# Nanobody variants against a bacterial CheW-like domain-containing protein

The target is a bacterial CheW-like domain-containing protein: MVEETDTPEGNRETPEEEYATPDLRACTFSVGERVYSVDMEYLRGVAELTEVVPLPLSPAYVEGIAPLRGSAVPVVNLAVLKETPEEKAPERWLIVLEVEREFLGIAVNEMPDLSEDYKGEFIDVPEFFETYRVR

The starting nanobody is: EVQLVESGGGLVQPGGSLTLSCAASGFTIMIMDLAWYRQAPGKKRELVAGIEMDGRTNYMDSVKGRFTISRDNAKNSVYLQMNSLRAEDTAVYYCAATESFPDGREYWGQGTLVTVSS

Co-folded model of the target and the binder:
Amino acid sequence: MVEETDTPEGNRETPEEEYATPDLRACTFSVGERVYSVDMEYLRGVAELTEVVPLPLSPAYVEGIAPLRGSAVPVVNLAVLKETPEEKAPERWLIVLEVEREFLGIAVNEMPDLSEDYKGEFIDVPEFFETYRVR
Amino acid sequence: EVQLVESGGGLVQPGGSLTLSCAASGFTIMIMDLAWYRQAPGKKRELVAGIEMDGRTNYMDSVKGRFTISRDNAKNSVYLQMNSLRAEDTAVYYCAATESFPDGREYWGQGTLVTVSS
Repeated sequence: MVEETDTPEGNRETPEEEYATPDLRACTFSVGERVYSVDMEYLRGVAELTEVVPLPLSPAYVEGIAPLRGSAVPVVNLAVLKETPEEKAPERWLIVLEVEREFLGIAVNEMPDLSEDYKGEFIDVPEFFETYRVR
Repeated sequence: EVQLVESGGGLVQPGGSLTLSCAASGFTIMIMDLAWYRQAPGKKRELVAGIEMDGRTNYMDSVKGRFTISRDNAKNSVYLQMNSLRAEDTAVYYCAATESFPDGREYWGQGTLVTVSS
């Protein structure tokens, strides 16, 4: 009697897939009244934005550099970049993106949300880096 | 003001189950990587299970298939479901939360004792 040839006991000990971790794919955030999302694949982390060192002669959408735990992360103000004015909140967050060992941060007034679905305007992170890369 | 508090440890027979809970206060776990560690007397602390900010999980080999880590961002809590417990699982279990950056700040709980014994 052959019950099932490709399901030996050893390789099917993961019945907890029903309890599997949610497949979070999107980091969703607001800038002004606009909502954006990025792919979690490129999200290195989210940090409280406490210090930004200005960069002289940088484009207006570059606030400067944030020193984060031994790294220097360029800080982009998406409201300036998208021409959707927004007052800076007293407490802000930095959404840190990484592509090929390069970092770029998007400053936001409110902590982002992590979800299974993309919402708002999707930002293609590799394309975003290519467009706004500092050389 | 930052705290992680574990609960749910206790005495259980081999083959039994326990659920450990860890509640965070003073910070949100949503943007943190979370983990359970354990330390048996005279041994080094070892990573048991981790769950990243995006929900991806990892397990040490000896617990894979028996333990399940999960997070509930709305309740600011992380859990470890432990099934098919063995004597070698006896240890103090610690909850930890870590910022995702290199050299990120780590927060640790006080630990909860799990004893697996006949």

Nothing here was measured experimentally; all structures and binding effects are computational predictions.

## CDR3 and CDR2 around the target's Arg44 and Arg69

S100R+D103G, in CDR3 (numbering is sequential along each chain), is a predicted gain for binding. The starting nanobody cannot be placed reliably on the target, but this mutant can: its Arg100 forms a backbone hydrogen bond with target Arg44, and its Gly103 grazes target Arg69. Since the mutations come together, neither can take the credit alone. The mutant becomes the baseline, the design on which further mutations are made and judged.

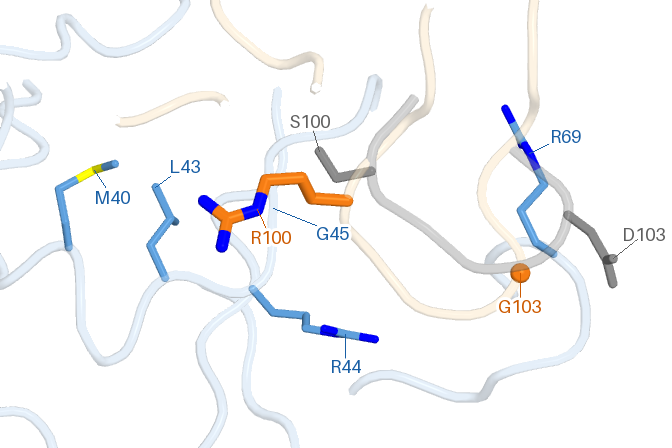
S100R+D103G, with old side chains in gray, new ones in orange, and target Met40, Leu43, Arg44, Gly45 and Arg69 in blue. Each close-up shows one of several predicted models, with close polar atoms joined by dashes; the text goes by what most predictions agree on, which may be fewer bonds.

The M53L+G104Q mutant's predicted affinity drops sharply. In the baseline, Met53 of CDR2 rests against target Leu43 and Leu114, while Gly104 of CDR3 lightly touches target Arg69. The mutant has no dependable pose. Branched leucine may fit less well than flexible methionine, or CDR3 may need the backbone freedom of glycine. Neither mutation is kept.

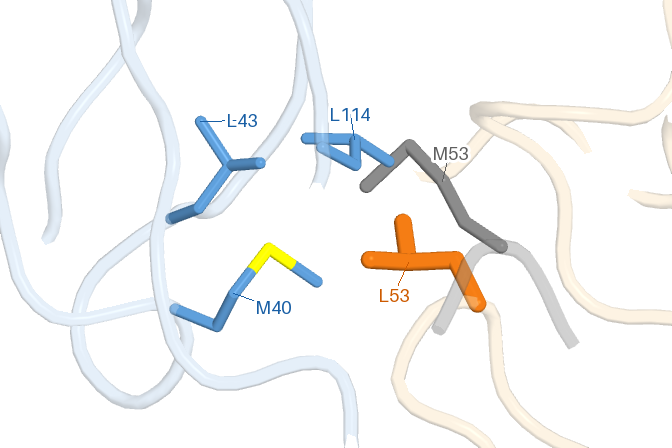
M53L beside target Met40, Leu43 and Leu114.

D54N+E99D+G103D seems to help binding in the model. In CDR2, Asn54 keeps the backbone-to-backbone hydrogen bond that Asp54 makes with target Leu24, while shedding a negative charge. In CDR3, the shorter Asp99 preserves Glu99's salt bridge to target Arg69, and position 103, now aspartate again, still only brushes that arginine.

The pose shifts and binder Met53 loses its packing against target Leu114, so the contacts do not readily explain the gain. All three mutations enter the baseline.

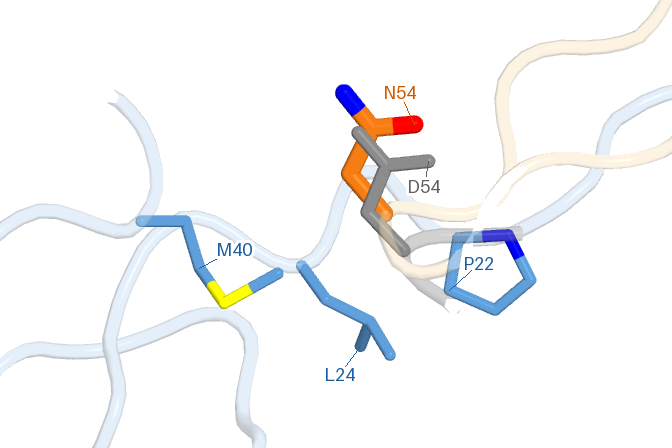
D54N with target Pro22, Leu24 and Met40.

Relative to this baseline, R105E is predicted to reduce binding. Arg105 of CDR3 lies against target Arg69 despite their shared positive charge, whereas Glu105 hardly reaches it. Reversing the charge looks attractive on paper, but no salt bridge appears. Arginines can stack through their flat guanidinium groups, and the lost packing may be worth more than the relief from repulsion. Arg105 stays.

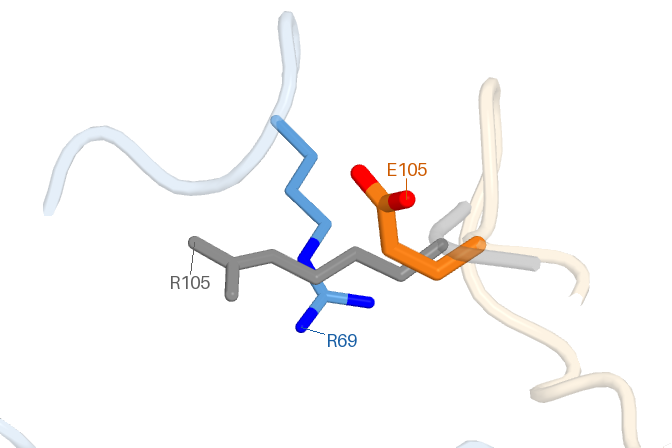
R105E next to target Arg69.

## CDR2 along the target's Thr21 to Leu24 loop, and the middle of CDR3

The I51T mutant shows poorer predicted binding. Ile51 of CDR2 sits against target Thr21, while the smaller, more polar threonine makes no consistent target contact. The nanobody shifts, bringing its Met30 against target Asp113, but this apparently does not compensate. The baseline keeps Ile51.

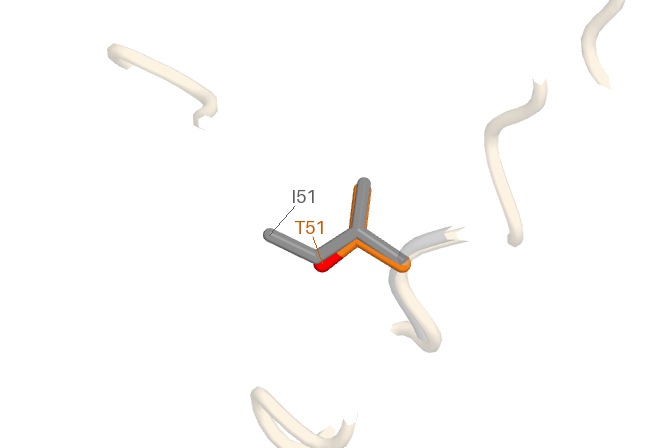
I51T, with the old binder laid onto the new pose and no target residue near enough to draw.

N54H+R100K+P102K is a large loss for predicted binding. In the baseline, binder Asn54 bonds to target Leu24, binder Arg100 bonds to and lies along target Arg44, and Pro102 of CDR3 skims target Arg44, Arg69 and Ser71. No reliable pose survives the mutations. Adding a lysine near those arginines could be unfavorable, but any of the three changes might be responsible, and all are discarded.

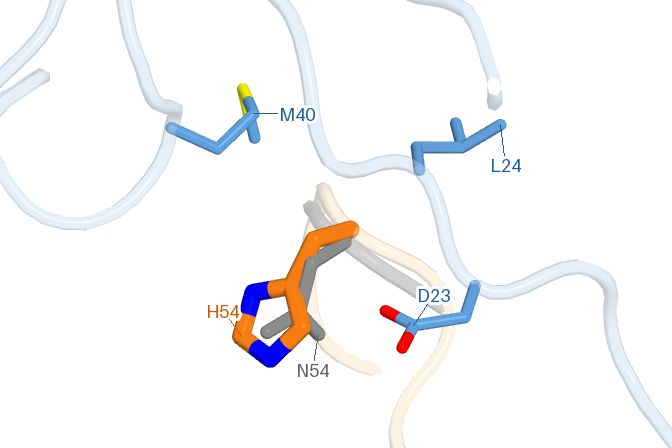
N54H laid onto the baseline pose, with target Asp23, Leu24 and Met40.

The G55Y+R105Y mutant's computed affinity falls steeply. Gly55 of CDR2 just reaches target Thr21 and Pro22, and binder Arg105 leans on target Arg69; with tyrosine at both positions, the nanobody's placement becomes uncertain. A large ring may crowd the CDR2 turn, and losing the arginine packing may add to the cost. The baseline is unchanged.

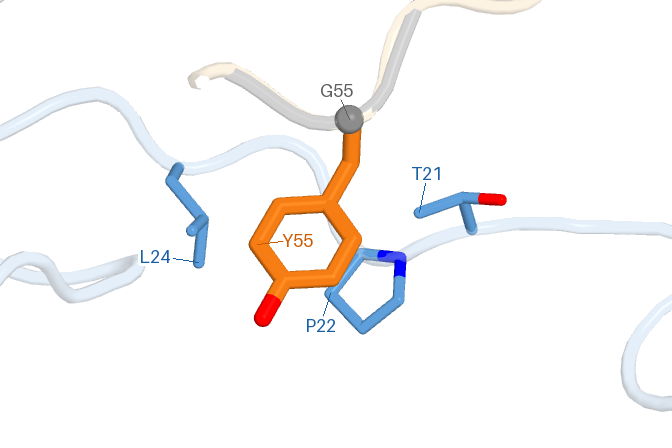
G55Y superimposed on the baseline pose, near target Thr21, Pro22 and Leu24.

I51Q+F101Q seems to hurt modelled binding badly. Phe101 of CDR3 nestles among target Arg44, Gly45, Val46, Ala47, Leu68, Arg69 and Val96, a largely nonpolar patch flanked by arginines and well suited to an aromatic ring. Polar glutamine is probably a poor substitute, and the mutant has no trustworthy pose. However, binder Ile51, which meets target Thr21, is replaced too, so the blame cannot be assigned. Both mutations are dropped.

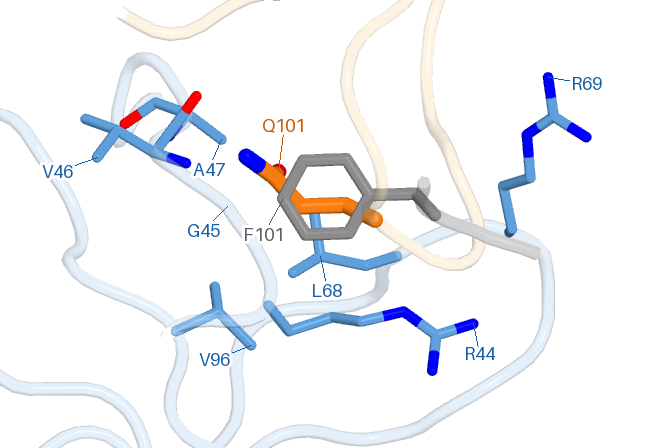
F101Q among target Arg44, Gly45, Val46, Ala47, Leu68, Arg69 and Val96.

What N54Y+R100H does to predicted binding is reduce it greatly. It replaces two hydrogen-bonding residues, the partners of target Leu24 and Arg44, and leaves no well-defined complex. Even a bond made through the backbone can depend on the side chain, and these rings may keep the loops from approaching as before. Neither is retained.

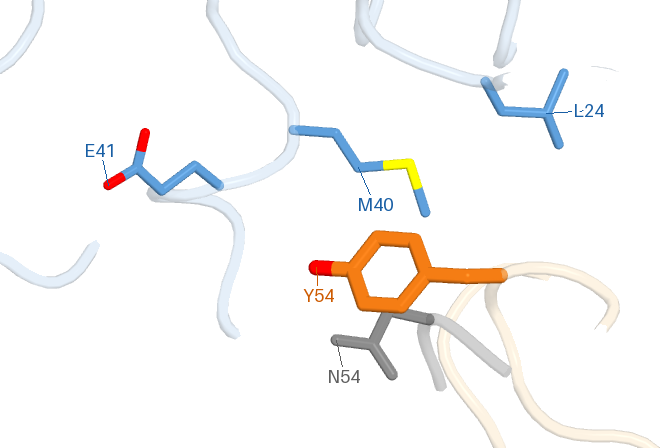
N54Y with target Leu24, Met40 and Glu41.

## The binder's methionines near target Leu114

The M30L mutant shows weaker binding in the model. Met30 of CDR1 contacts target Leu114, and Leu30 contacts both Leu114 and Pro112. Yet the pose moves, costing binder Asn54 its hydrogen bond to target Leu24 and binder Phe101 its packing against target Val46. A local gain in contact appears to be paid for elsewhere, and Met30 remains.

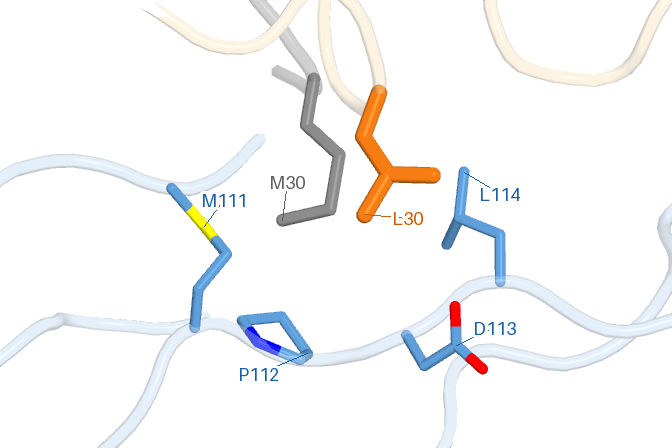
M30L beside target Met111, Pro112, Asp113 and Leu114.

M53D+R100W is a major predicted loss for binding. In this baseline, binder Met53 only brushes target Leu24, Met40, Leu43, Arg44 and Leu114, but these mostly hydrophobic surroundings are probably ill suited to a charged aspartate. Tryptophan may also fail to lie along target Arg44 as binder Arg100 does. The mutant cannot be placed with confidence and is set aside.

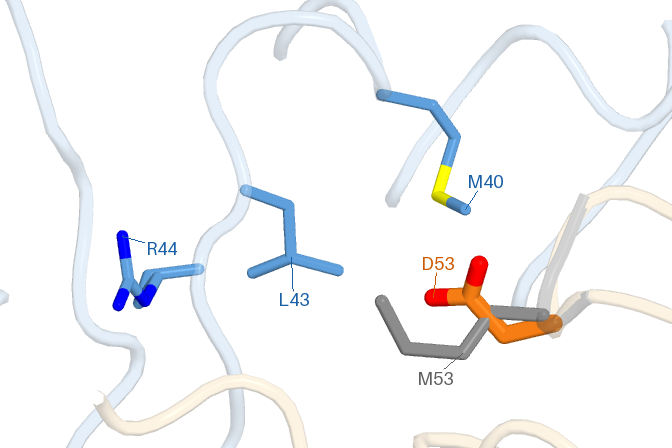
M53D laid onto the baseline pose, with target Met40, Leu43 and Arg44.

## Loop shape in CDR3 and CDR2

The P102W mutant's expected affinity decreases greatly. Binder Pro102 makes only glancing contact with target Arg44, Arg69 and Ser71, yet tryptophan here leaves no convincing pose. Either its bulk does not fit or the loop depends on proline's restricted backbone. Pro102 is kept.

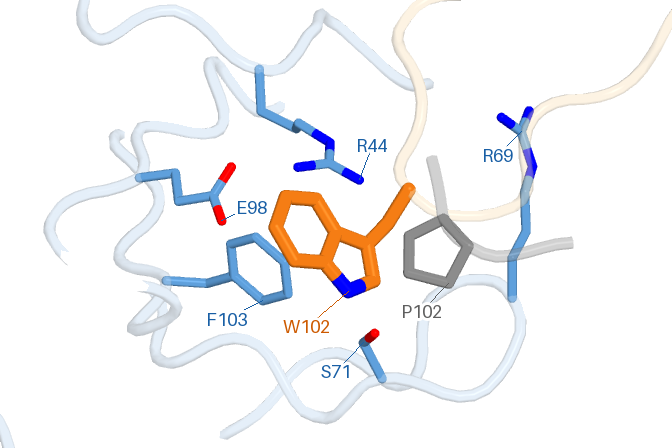
P102W overlaid on the baseline pose, with target Arg44, Arg69, Ser71, Glu98 and Phe103.

N54I seems to hurt predicted binding severely. Binder Asn54 holds the backbone bond to target Leu24, while the isoleucine mutant has no reliable placement. Aspartate and asparagine both support that bond, and every mutant carrying histidine, tyrosine or isoleucine here fares poorly, although only isoleucine is tested alone. The turn probably favors a short polar side chain, and Asn54 stays.

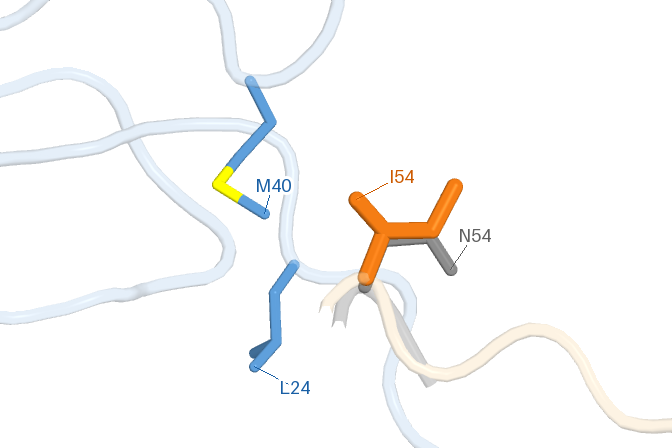
N54I laid onto the baseline pose, beside target Leu24 and Met40.

Compared with the baseline, P102A strongly reduces computed binding. Proline's light contacts with target Arg44, Arg69 and Ser71 again give way to an uncertain pose. Alanine is small, so bulk cannot explain both this result and that of P102W. More likely, proline holds CDR3 in a shape that presents neighboring Phe101 to the target. The baseline stands.

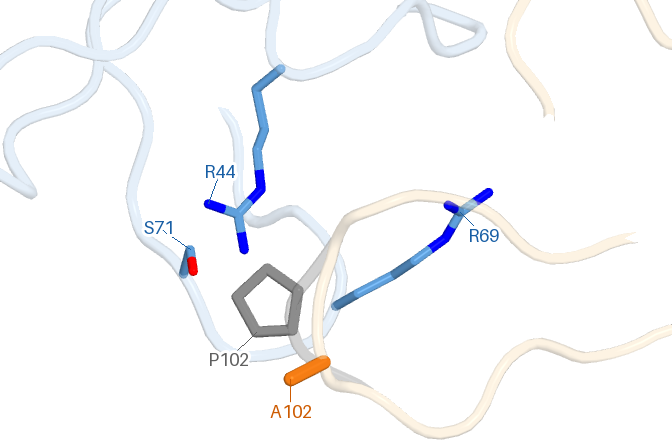
P102A superimposed on the baseline pose, with target Arg44, Arg69 and Ser71.

The R100Q+F101W+R105K mutant shows much poorer predicted binding. It alters the CDR3 residues that meet target Arg44, the patch around Leu68 and Val96, and Arg69, and no dependable pose results. Keeping an aromatic ring at 101 and a positive charge at 105 is not enough in this combination. Exact shape may matter, but the effects cannot be separated, and none of the mutations is carried forward.

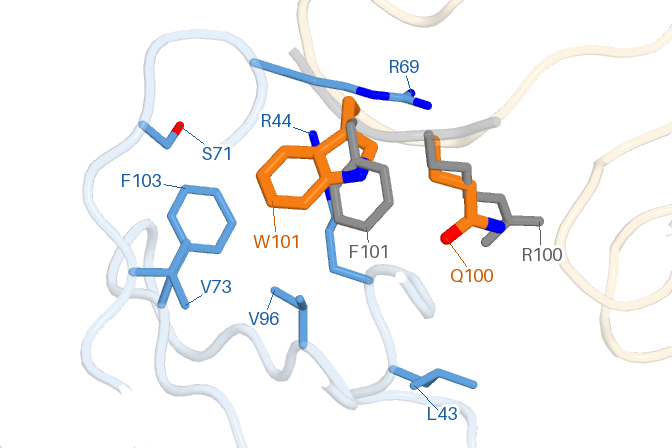
F101W and R100Q with target Leu43, Arg44, Arg69, Ser71, Val73, Val96 and Phe103.

G55A+D103P is a heavy loss for modelled binding. Binder Gly55 only grazes target Thr21 and Pro22, as binder Asp103 does target Arg69, so these contacts hardly explain why the mutant lacks a clear pose. Removing glycine and adding proline both restrict the backbone, and either could distort its loop. Both are rejected.

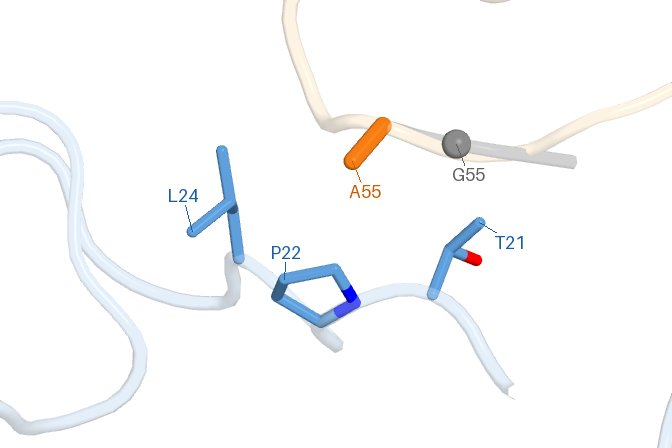
G55A near target Thr21, Pro22 and Leu24.

## CDR1 beside target Val46

The I31F mutant's predicted affinity increases greatly. Ile31 of CDR1 packs only against target Val46, whereas Phe31 also reaches Met111, Pro112 and Leu114. The larger ring appears to cover a hydrophobic surface that isoleucine leaves mostly unused.

CDR3 adjusts as well. Binder Asp103 gains a backbone-to-backbone hydrogen bond with target Arg69 and settles against Gly70, while binder Phe101 gives up its packing with target Val46 and Ala47. The mutation is kept.

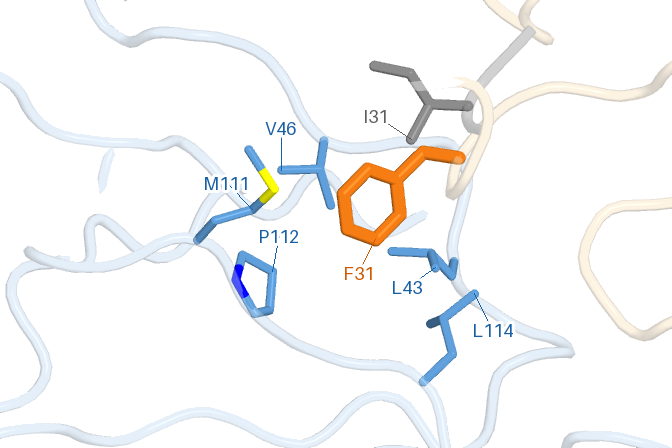
I31F among target Leu43, Val46, Met111, Pro112 and Leu114.

## The interface as a whole

The best design of the series differs from the start by I31F+D54N+E99D+S100R. Its interface is modelled with confidence, and it is predicted to bind far better than the starting nanobody.

Its sequence is: EVQLVESGGGLVQPGGSLTLSCAASGFTIMFMDLAWYRQAPGKKRELVAGIEMNGRTNYMDSVKGRFTISRDNAKNSVYLQMNSLRAEDTAVYYCAATDRFPDGREYWGQGTLVTVSS

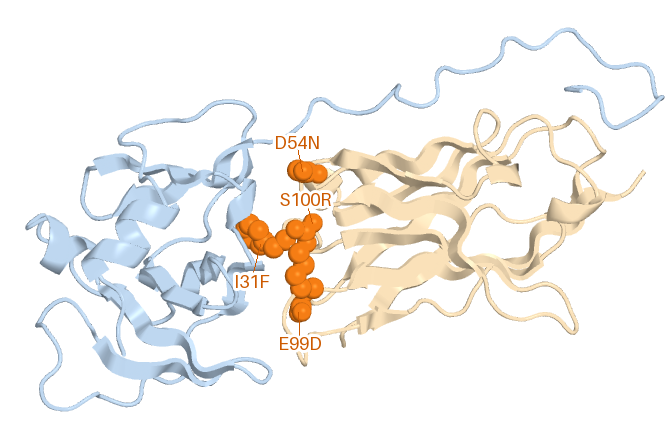
The final complex, with the target in pale blue, the binder in pale orange and the side chains that differ from the start as orange spheres.

The predictions favor a binder that covers two nonpolar patches on this target with aromatic rings. Phe31 occupies the one formed by target Val46, Met111, Pro112 and Leu114, flanked by binder Thr28 and Met30, and is the only improvement traced to a single mutation. Phe101 occupies the other, at target Gly45, Leu68 and Val96 between Arg44 and Arg69.

Around these rings, the favored binder lays Arg100 along target Arg44 and surrounds target Arg69 with a salt bridge from Asp99, a backbone bond from Asp103 and packing from Arg105. In CDR2, a short polar residue at 54 bonds to target Leu24 and joins binder Met53 against target Met40, and isoleucine is preferred to threonine at 51.

The predictions argue against replacing binder Pro102, putting a bulky or hydrophobic residue at 54, exchanging Met30 for leucine, or making position 105 acidic merely because it faces an arginine. They also favor leaving Met53, Gly55, Arg100, Phe101 and Gly104 in place, though that evidence comes only from combined mutations.